The target was the craniofacial development protein 2-like protein of the sea slug *Plakobranchus ocellatus*, and the sequence used may be one domain of it. The binder was a minibinder of 89 residues. All structures and binding effects described here were computed, not measured, and would need experimental confirmation.

Target sequence: MERMKLNILGLSEVRWKGAGKITSGGHEIIYSGETESEKGVGIIVDQAVTKAIKGYWALSDRVLLVKIAGKPVDLNIIQFYAPTANSNDEDLDKFYNDLDTAKTQCKSQDPLIIMGDFNAK

Starting binder sequence: LRFRLDERTAERERVEVDGVTWEVITANARDLDDPSRPSAAVVATSDDGRRERAVIIEGRLLSRAEREELRRAFIANLGSNATPGVAFL

The site was built mainly from two target strands, K5 to S12 and L112 to N119. Around them lay the loop K107 to P111, the helix residues L99 and K103, and the chain ends near R3 and K121. It offered a mixed surface: oily side chains such as L75, F80, I113, I114 and M115, positive charges at R3, K5 and K103, and a negative charge at D117.

The binder met this surface with two strands of its own. Residues 52 to 58 paired through their backbone with target residues 112 to 118, and residues 83 to 87 paired with target residues 6 to 10. In such an arrangement the backbone supplies a regular ladder of hydrogen bonds, and the side chains decide how well the surfaces match. Each candidate below was compared with the reference, meaning the best design up to that point.

### Candidate 1: A54P

This change replaced the small A54, in the middle of a binder strand, with proline. A54 held a backbone-to-backbone hydrogen bond with the target's G116, and its side chain made no notable contact. Here is the takeaway for A54P: binding was predicted to deteriorate. P54 kept the bond to G116 and gained contact with the target's F80 and F118, while the binder's F3 and F88 lost contacts with I114 and R3. The contacts did not clearly explain the loss. The starting design remained the reference.

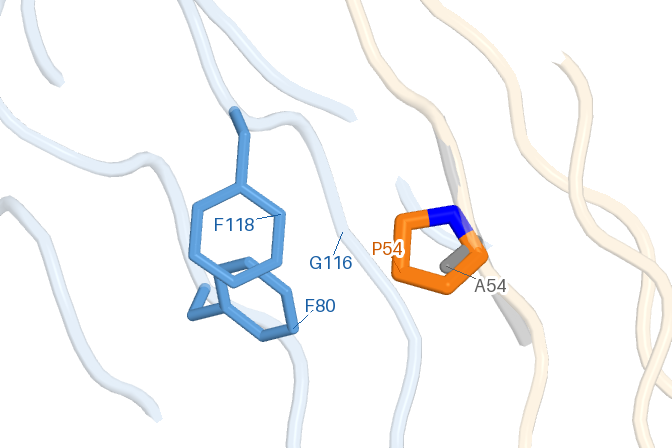
Close-up of A54P, with the old side chain in gray, the new one in orange and the target's F80, G116 and F118 in blue. These views use one predicted model apiece and draw its polar contacts as dashes; a bond that most other predictions lack is treated as absent in the text.

### Candidate 2: R53H

The neighboring strand residue, R53, lay against the target's D117 and formed a salt bridge with it. The change put histidine there. With R53H in place, predicted binding fell. H53 still rested against D117, but the salt bridge was gone. Histidine is mostly uncharged at neutral pH, so a weaker attraction to the negative D117 was the likely reason. The reference stayed as it was.

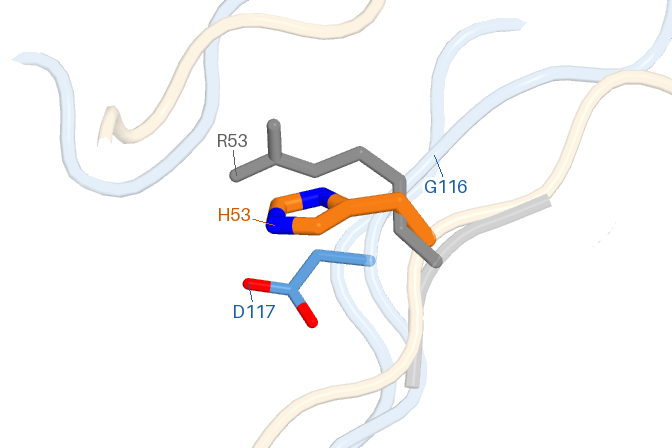
Close-up of R53H beside the target's G116 and D117.

### Candidate 3: A54T with A87F

Two changes were made together. A54T altered the strand position facing G116, and A87F altered the other binder strand, where A87 shared a backbone hydrogen bond with the target's L6 and touched L75. With both applied, binding to the target was presumably enhanced. Both backbone bonds survived. F87 kept L75 and reached P111 as well, and the binder's L1 now met F80. The larger oily surface of phenylalanine was a plausible contributor, but the pair did not show how much each change mattered. This candidate became the new reference, carrying T54 and F87.

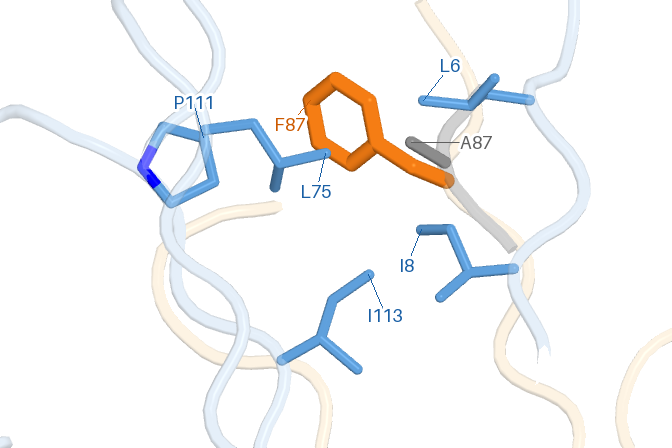
Close-up of A87F with the target's L6, I8, L75, P111 and I113.

### Candidate 4: E58Y

E58 sat near the end of the binder strand that carried R53. It formed a salt bridge with the target's K103, and it both paired with L112 through the backbone and packed against it. The change introduced tyrosine. The takeaway for E58Y was that binding was expected to deteriorate. Y58 kept its contacts with L112 and added I114, but the salt bridge to K103 disappeared, as did the one from the binder's D31. Losing a negative charge near a lysine probably contributed. The reference was unchanged.

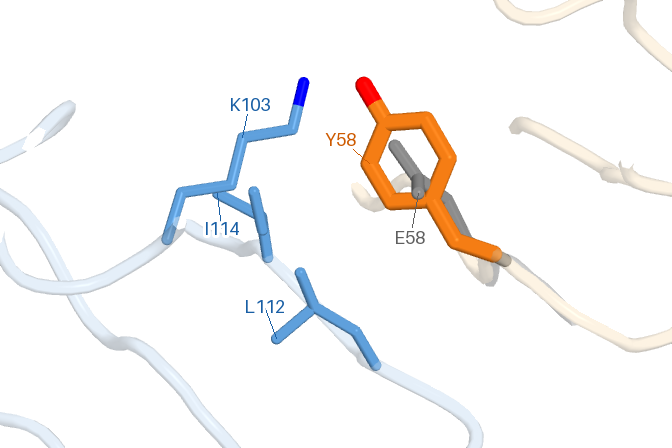
Close-up of E58Y with the target's K103, L112 and I114.

### Candidate 5: T54P

Proline was placed at position 54 again, this time replacing the threonine of the reference. T54 held the backbone bond to G116. With T54P in place, binding fell sharply in the prediction. P54 kept that bond and lay against F80 and F118, and the binder's R60 gained contact with P111, while L1 lost F80. As with the earlier proline, the listed contacts did not account for the result, least of all for its size. T54 stayed in the reference.

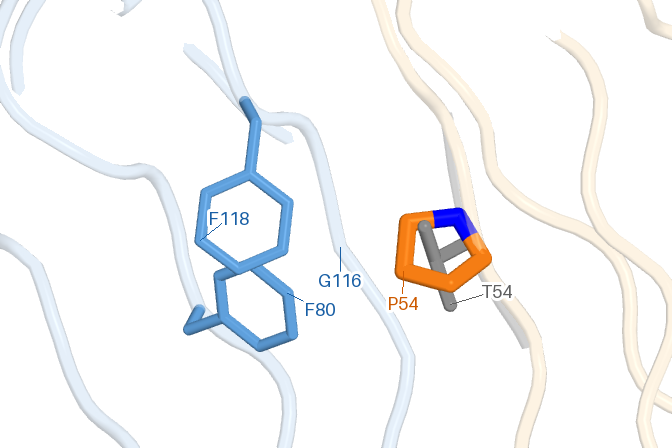
Close-up of T54P with the target's F80, G116 and F118.

### Candidate 6: E58W

Position 58 was changed once more, from glutamate to tryptophan. E58 still bridged to K103 and both paired with and packed on L112. With E58W applied, binding to the target was presumably much reduced. W58 held on to L112 but, being uncharged, could not bridge to K103. The binder's E66 also lost a salt bridge with R3, and L1 lost its contact with F80. The missing negative charge was again a reasonable partial explanation. The reference did not change.

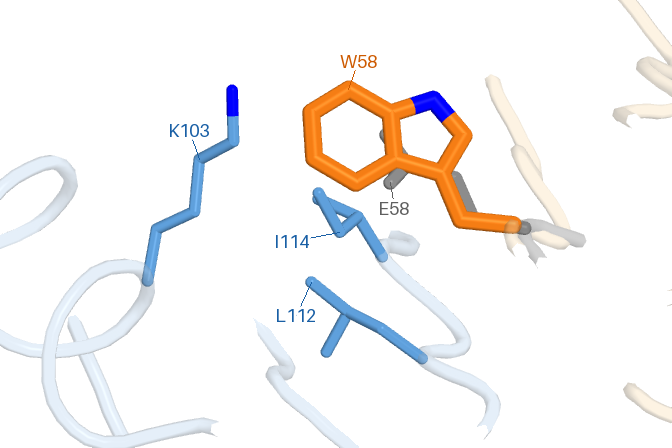
Close-up of E58W with the target's K103, L112 and I114.

### Candidate 7: F87N

This change exchanged the aromatic F87 for the smaller, polar asparagine. F87 lay on the target's L75 and P111 and paired with L6 through its backbone. The takeaway for F87N was a predicted deterioration in binding. N87 left L75 and P111 and lay against N7, and its backbone bond moved from L6 to K5. The neighboring V86 and F88 lost their contacts with K5, and F88 also lost R3. A polar side chain was probably a poor substitute for phenylalanine beside oily residues. F87 was retained.

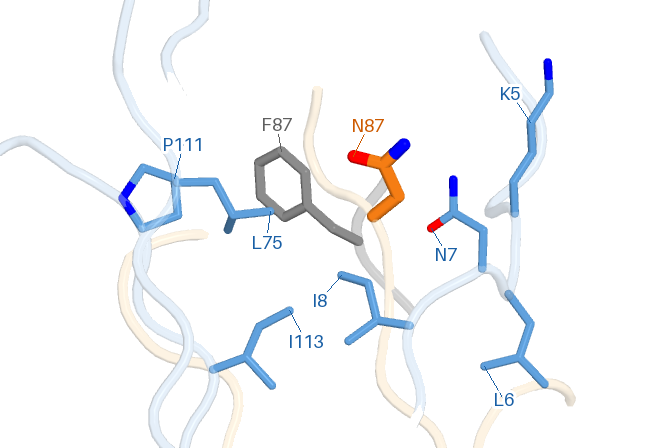
Close-up of F87N with the target's K5, L6, N7, I8, L75, P111 and I113.

### Candidate 8: R53Y

Here R53, with its salt bridge to D117, gave way to tyrosine, which is large and aromatic but uncharged. With R53Y in place, predicted binding dropped by a wide margin. Y53 still lay against D117, and the binder's T54 gained contact with F118. Neither replaced the lost pairing of opposite charges, which was the likeliest reason for the decline. The reference kept R53.

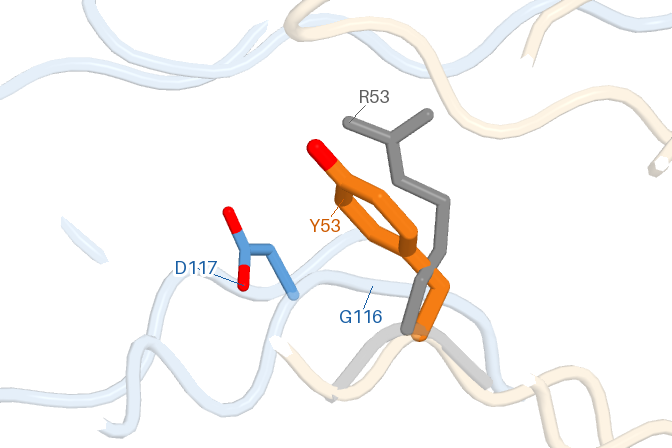
Close-up of R53Y beside the target's G116 and D117.

### Candidate 9: L61N

L61 occupied a binder loop, where its backbone made a hydrogen bond to the target's R3. The change swapped its oily side chain for a polar one. With L61N applied, binding was presumably maintained at about the same level. N61 made the same backbone bond. Because that bond did not rely on the side chain, the small effect was unsurprising. L61 remained in the reference.

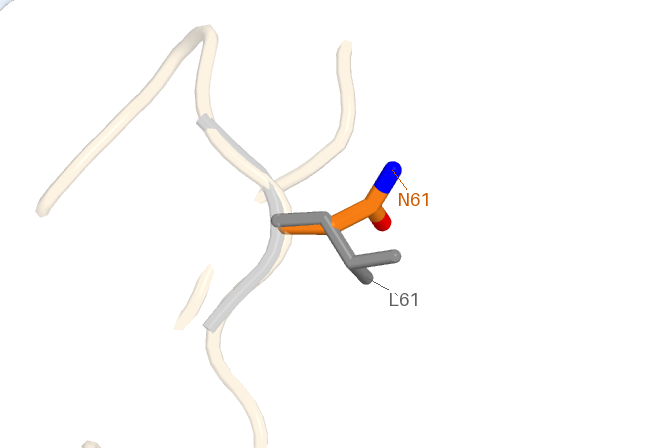
Close-up of L61N, where no target residue is close enough to be drawn.

### Candidate 10: P84A

P84 lay in the binder strand that paired with target residues 6 to 10, and it made only slight contact with I8, L9 and M115. The change replaced its ring with the small side chain of alanine. The takeaway for P84A was that binding was predicted to improve. A84 grazed the same three residues, and no other contact was gained or lost, so the interface offered no explanation. The candidate became the new reference, now with A84.

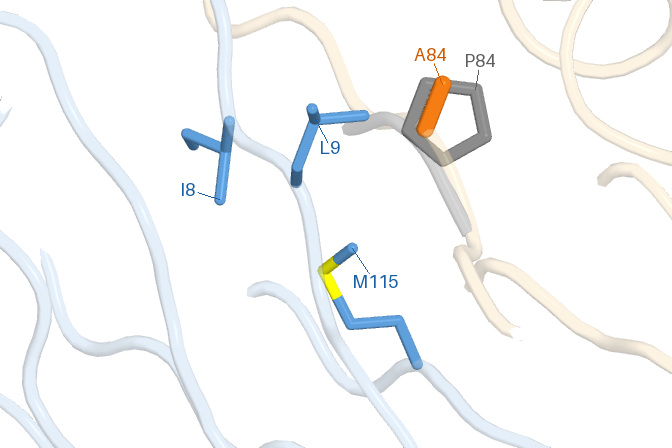
Close-up of P84A with the target's I8, L9 and M115.

### Candidate 11: E52Y

E52 opened the strand that faced target residues 112 to 118. It paired with F118 through the backbone and packed against it. The change brought in tyrosine. With E52Y in place, binding was predicted to fall. Y52 made only light contact with G116, D117 and F118, and the backbone bond was lost. The salt bridge between the binder's D31 and K103 vanished too. Losing that backbone pairing was the most direct likely cause. The reference retained E52.

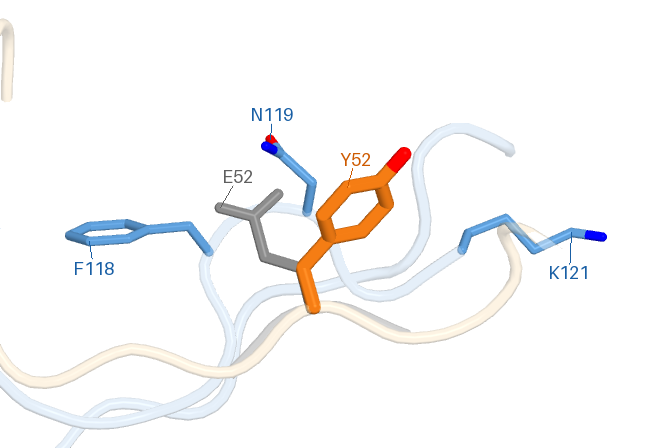
Close-up of E52Y with the target's F118, N119 and K121.

### Candidate 12: E66D

E66, on the binder's helix, formed a salt bridge with the target's R3. The change to aspartate shortened the side chain but kept its negative charge. With E66D applied, binding to the target was presumably maintained, at about the level of the reference. D66 formed the same salt bridge, and the preserved charge probably explained the similarity. E66 was kept.

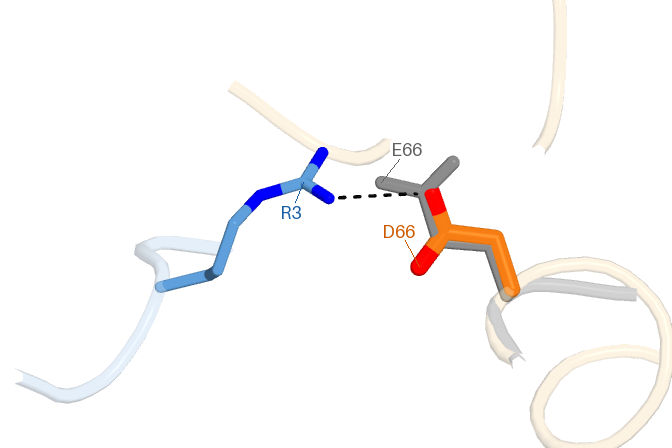
Close-up of E66D with the target's R3.

### Candidate 13: F88Y

F88 stood near the end of the second binder strand, against the target's R3. The change to tyrosine kept the aromatic ring and added a hydroxyl group. The takeaway for F88Y was a predicted improvement in binding. Y88 lay against both R3 and K5, and the neighboring L89 gained L75. In exchange, E58 lost its salt bridge with K103, and E69 lost packing on K5. A ring with a polar edge may have suited these two charged residues better. Y88 joined the reference.

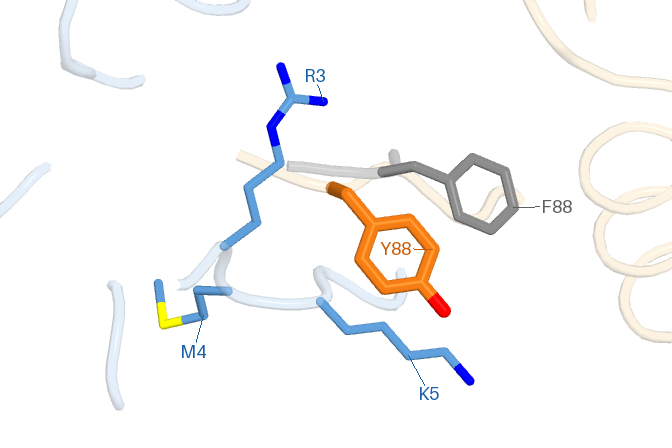
Close-up of F88Y with the target's R3, M4 and K5.

### Candidate 14: L89V

L89, the binder's last residue, paired with the target's M4 through its backbone and packed on M4 and L75. The change shortened this oily side chain to valine. With L89V in place, predicted binding declined. V89 kept M4 but traded L75 for L6. Elsewhere, E66 regained a salt bridge with R3, while R50 came close to the similarly charged K121. The smaller oily side chain was a possible reason. L89 stayed in the reference.

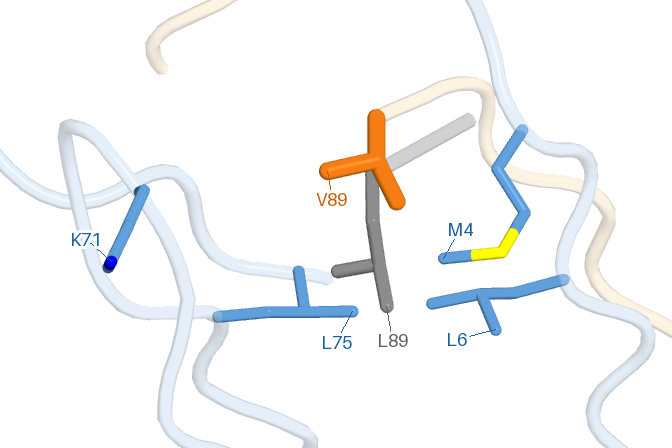
Close-up of L89V with the target's M4, L6, K71 and L75.

### Candidate 15: R53P with I57M

Two changes in one strand were combined. R53P removed the partner of D117, and I57M replaced an isoleucine that made slight contact with L112 and I113. With both applied, binding was presumably greatly reduced. The model did not settle on a dependable arrangement of this complex, so its new contacts could not be read. The loss of R53's charge may have contributed, but the two changes could not be separated. The reference stood.

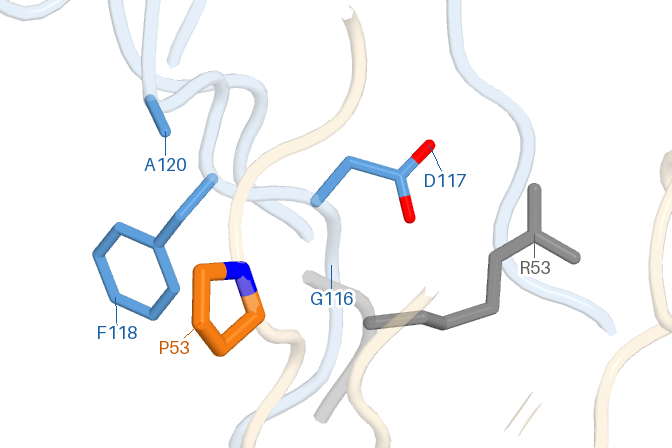
Close-up of R53P, the variant laid onto the earlier design's pose, with the target's G116, D117, F118 and A120.

### Candidate 16: R53M with T54P

This pair replaced R53, the salt-bridge partner of D117, with methionine, and T54, backbone-bonded to G116, with proline. The takeaway for the combination was that binding was expected to hold about steady. M53 still lay against D117, without a salt bridge. P54 kept the bond to G116 and touched F80 and F118. A82 gained contact with L9, and L89 lost its packing on M4. The contacts did not show why this pair was tolerated when proline alone at position 54 had not been. The reference was unchanged.

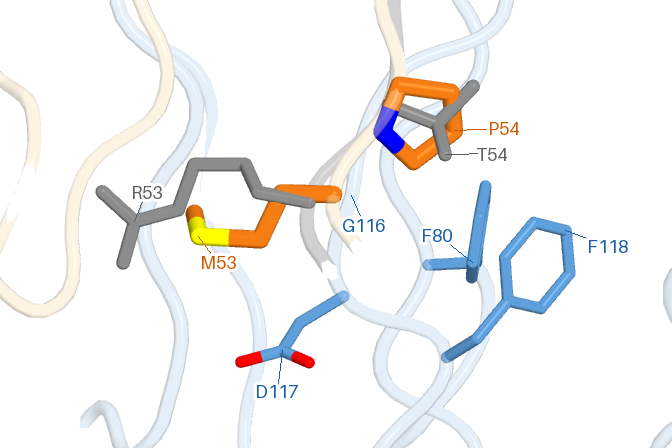
Close-up of T54P and R53M with the target's F80, G116, D117 and F118.

### Candidate 17: R37L

R37, in a binder loop, used its side chain to hydrogen-bond with the backbone of the target's S108 and D110. The change put leucine in its place. With R37L in place, binding was predicted to fall. L37 made only faint contact with S108. Leucine's side chain cannot form hydrogen bonds, which probably accounted for the loss. R37 was retained.

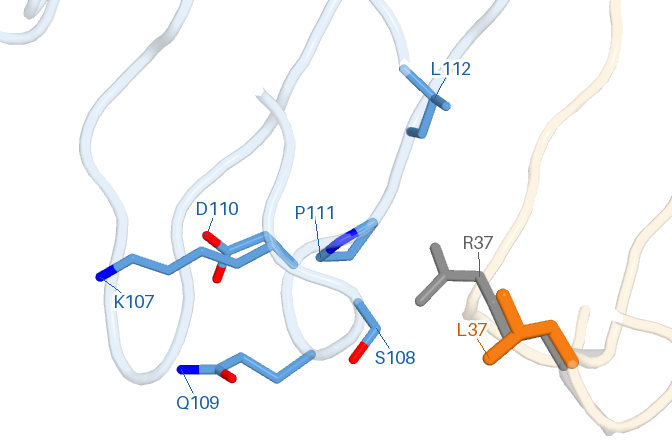
Close-up of R37L with the target's K107, S108, Q109, D110, P111 and L112.

### Candidate 18: F87A

This change returned position 87 to alanine while leaving the rest of the reference intact. F87 now packed on L75, P111 and I113 and paired with L6. With F87A applied, binding was presumably reduced by a large amount. A87 kept L6 and L75 but lost P111 and I113. The salt bridge between E58 and K103 reappeared, yet did not make up the difference. The loss of a large oily surface was the likely reason. F87 stayed.

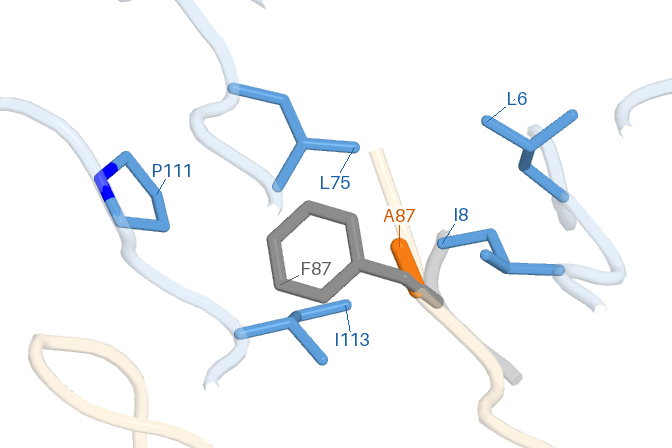
Close-up of F87A with the target's L6, I8, L75, P111 and I113.

### Candidate 19: R50A

R50, in the loop before the first pairing strand, shared a backbone hydrogen bond with the target's A120. The change cut its long, charged side chain back to alanine. The takeaway for R50A was that binding was predicted to hold about steady. A50 kept the bond to A120 and packed on K121. The surviving backbone bond offered a likely reason for the small effect. The reference was not replaced.

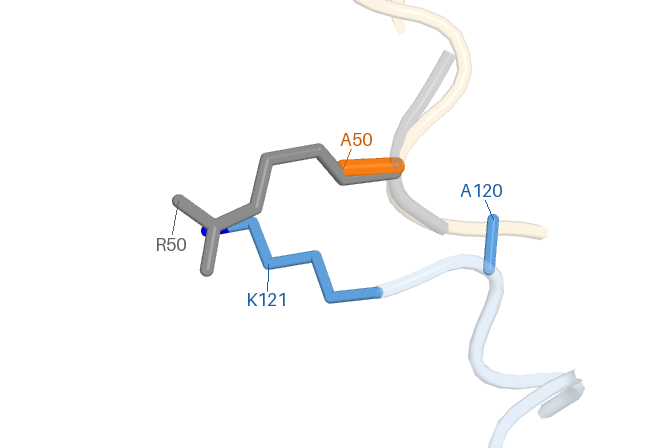
Close-up of R50A with the target's A120 and K121.

### The final design

The last reference was therefore the best design overall. It differed from the start by A54T, P84A, A87F and F88Y, and its predicted binding was far better than that of the starting design.

Final binder sequence: LRFRLDERTAERERVEVDGVTWEVITANARDLDDPSRPSAAVVATSDDGRRERTVIIEGRLLSRAEREELRRAFIANLGSNATAGVFYL

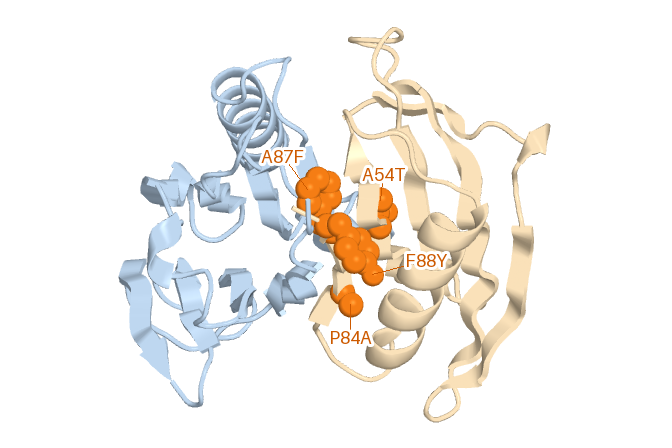
The whole final complex, with the target in pale blue, the binder in pale orange and the side chains that differ from the start as orange spheres.

### What this target wants from a binder

The predictions favored two binder strands paired along the target's own strands, with side chains matched to each part of the surface.

Position 87 called for a large, oily aromatic residue to cover L75, P111 and I113; alanine and asparagine both fared worse. Next to it, position 88 favored tyrosine over phenylalanine beside R3 and K5, and position 89 favored leucine over valine.

Position 53 favored a positive charge facing D117. Histidine and tyrosine each lowered predicted binding, although methionine was tolerated together with P54. R37 was worth keeping for its side-chain hydrogen bonds to the loop at S108 and D110.

Glutamate was preferred to tyrosine at position 52, and to tyrosine or tryptophan at position 58. The salt bridge from E58 to K103 was not decisive, since the final design lacked it.

Proline at position 54 was best avoided as a lone change. Threonine there arrived together with F87, so its own value remained unknown. Alanine was favored over proline at position 84, for reasons the contacts did not reveal.

Positions 50, 61 and 66 tolerated the single changes tried, each of which preserved the main contact with the target.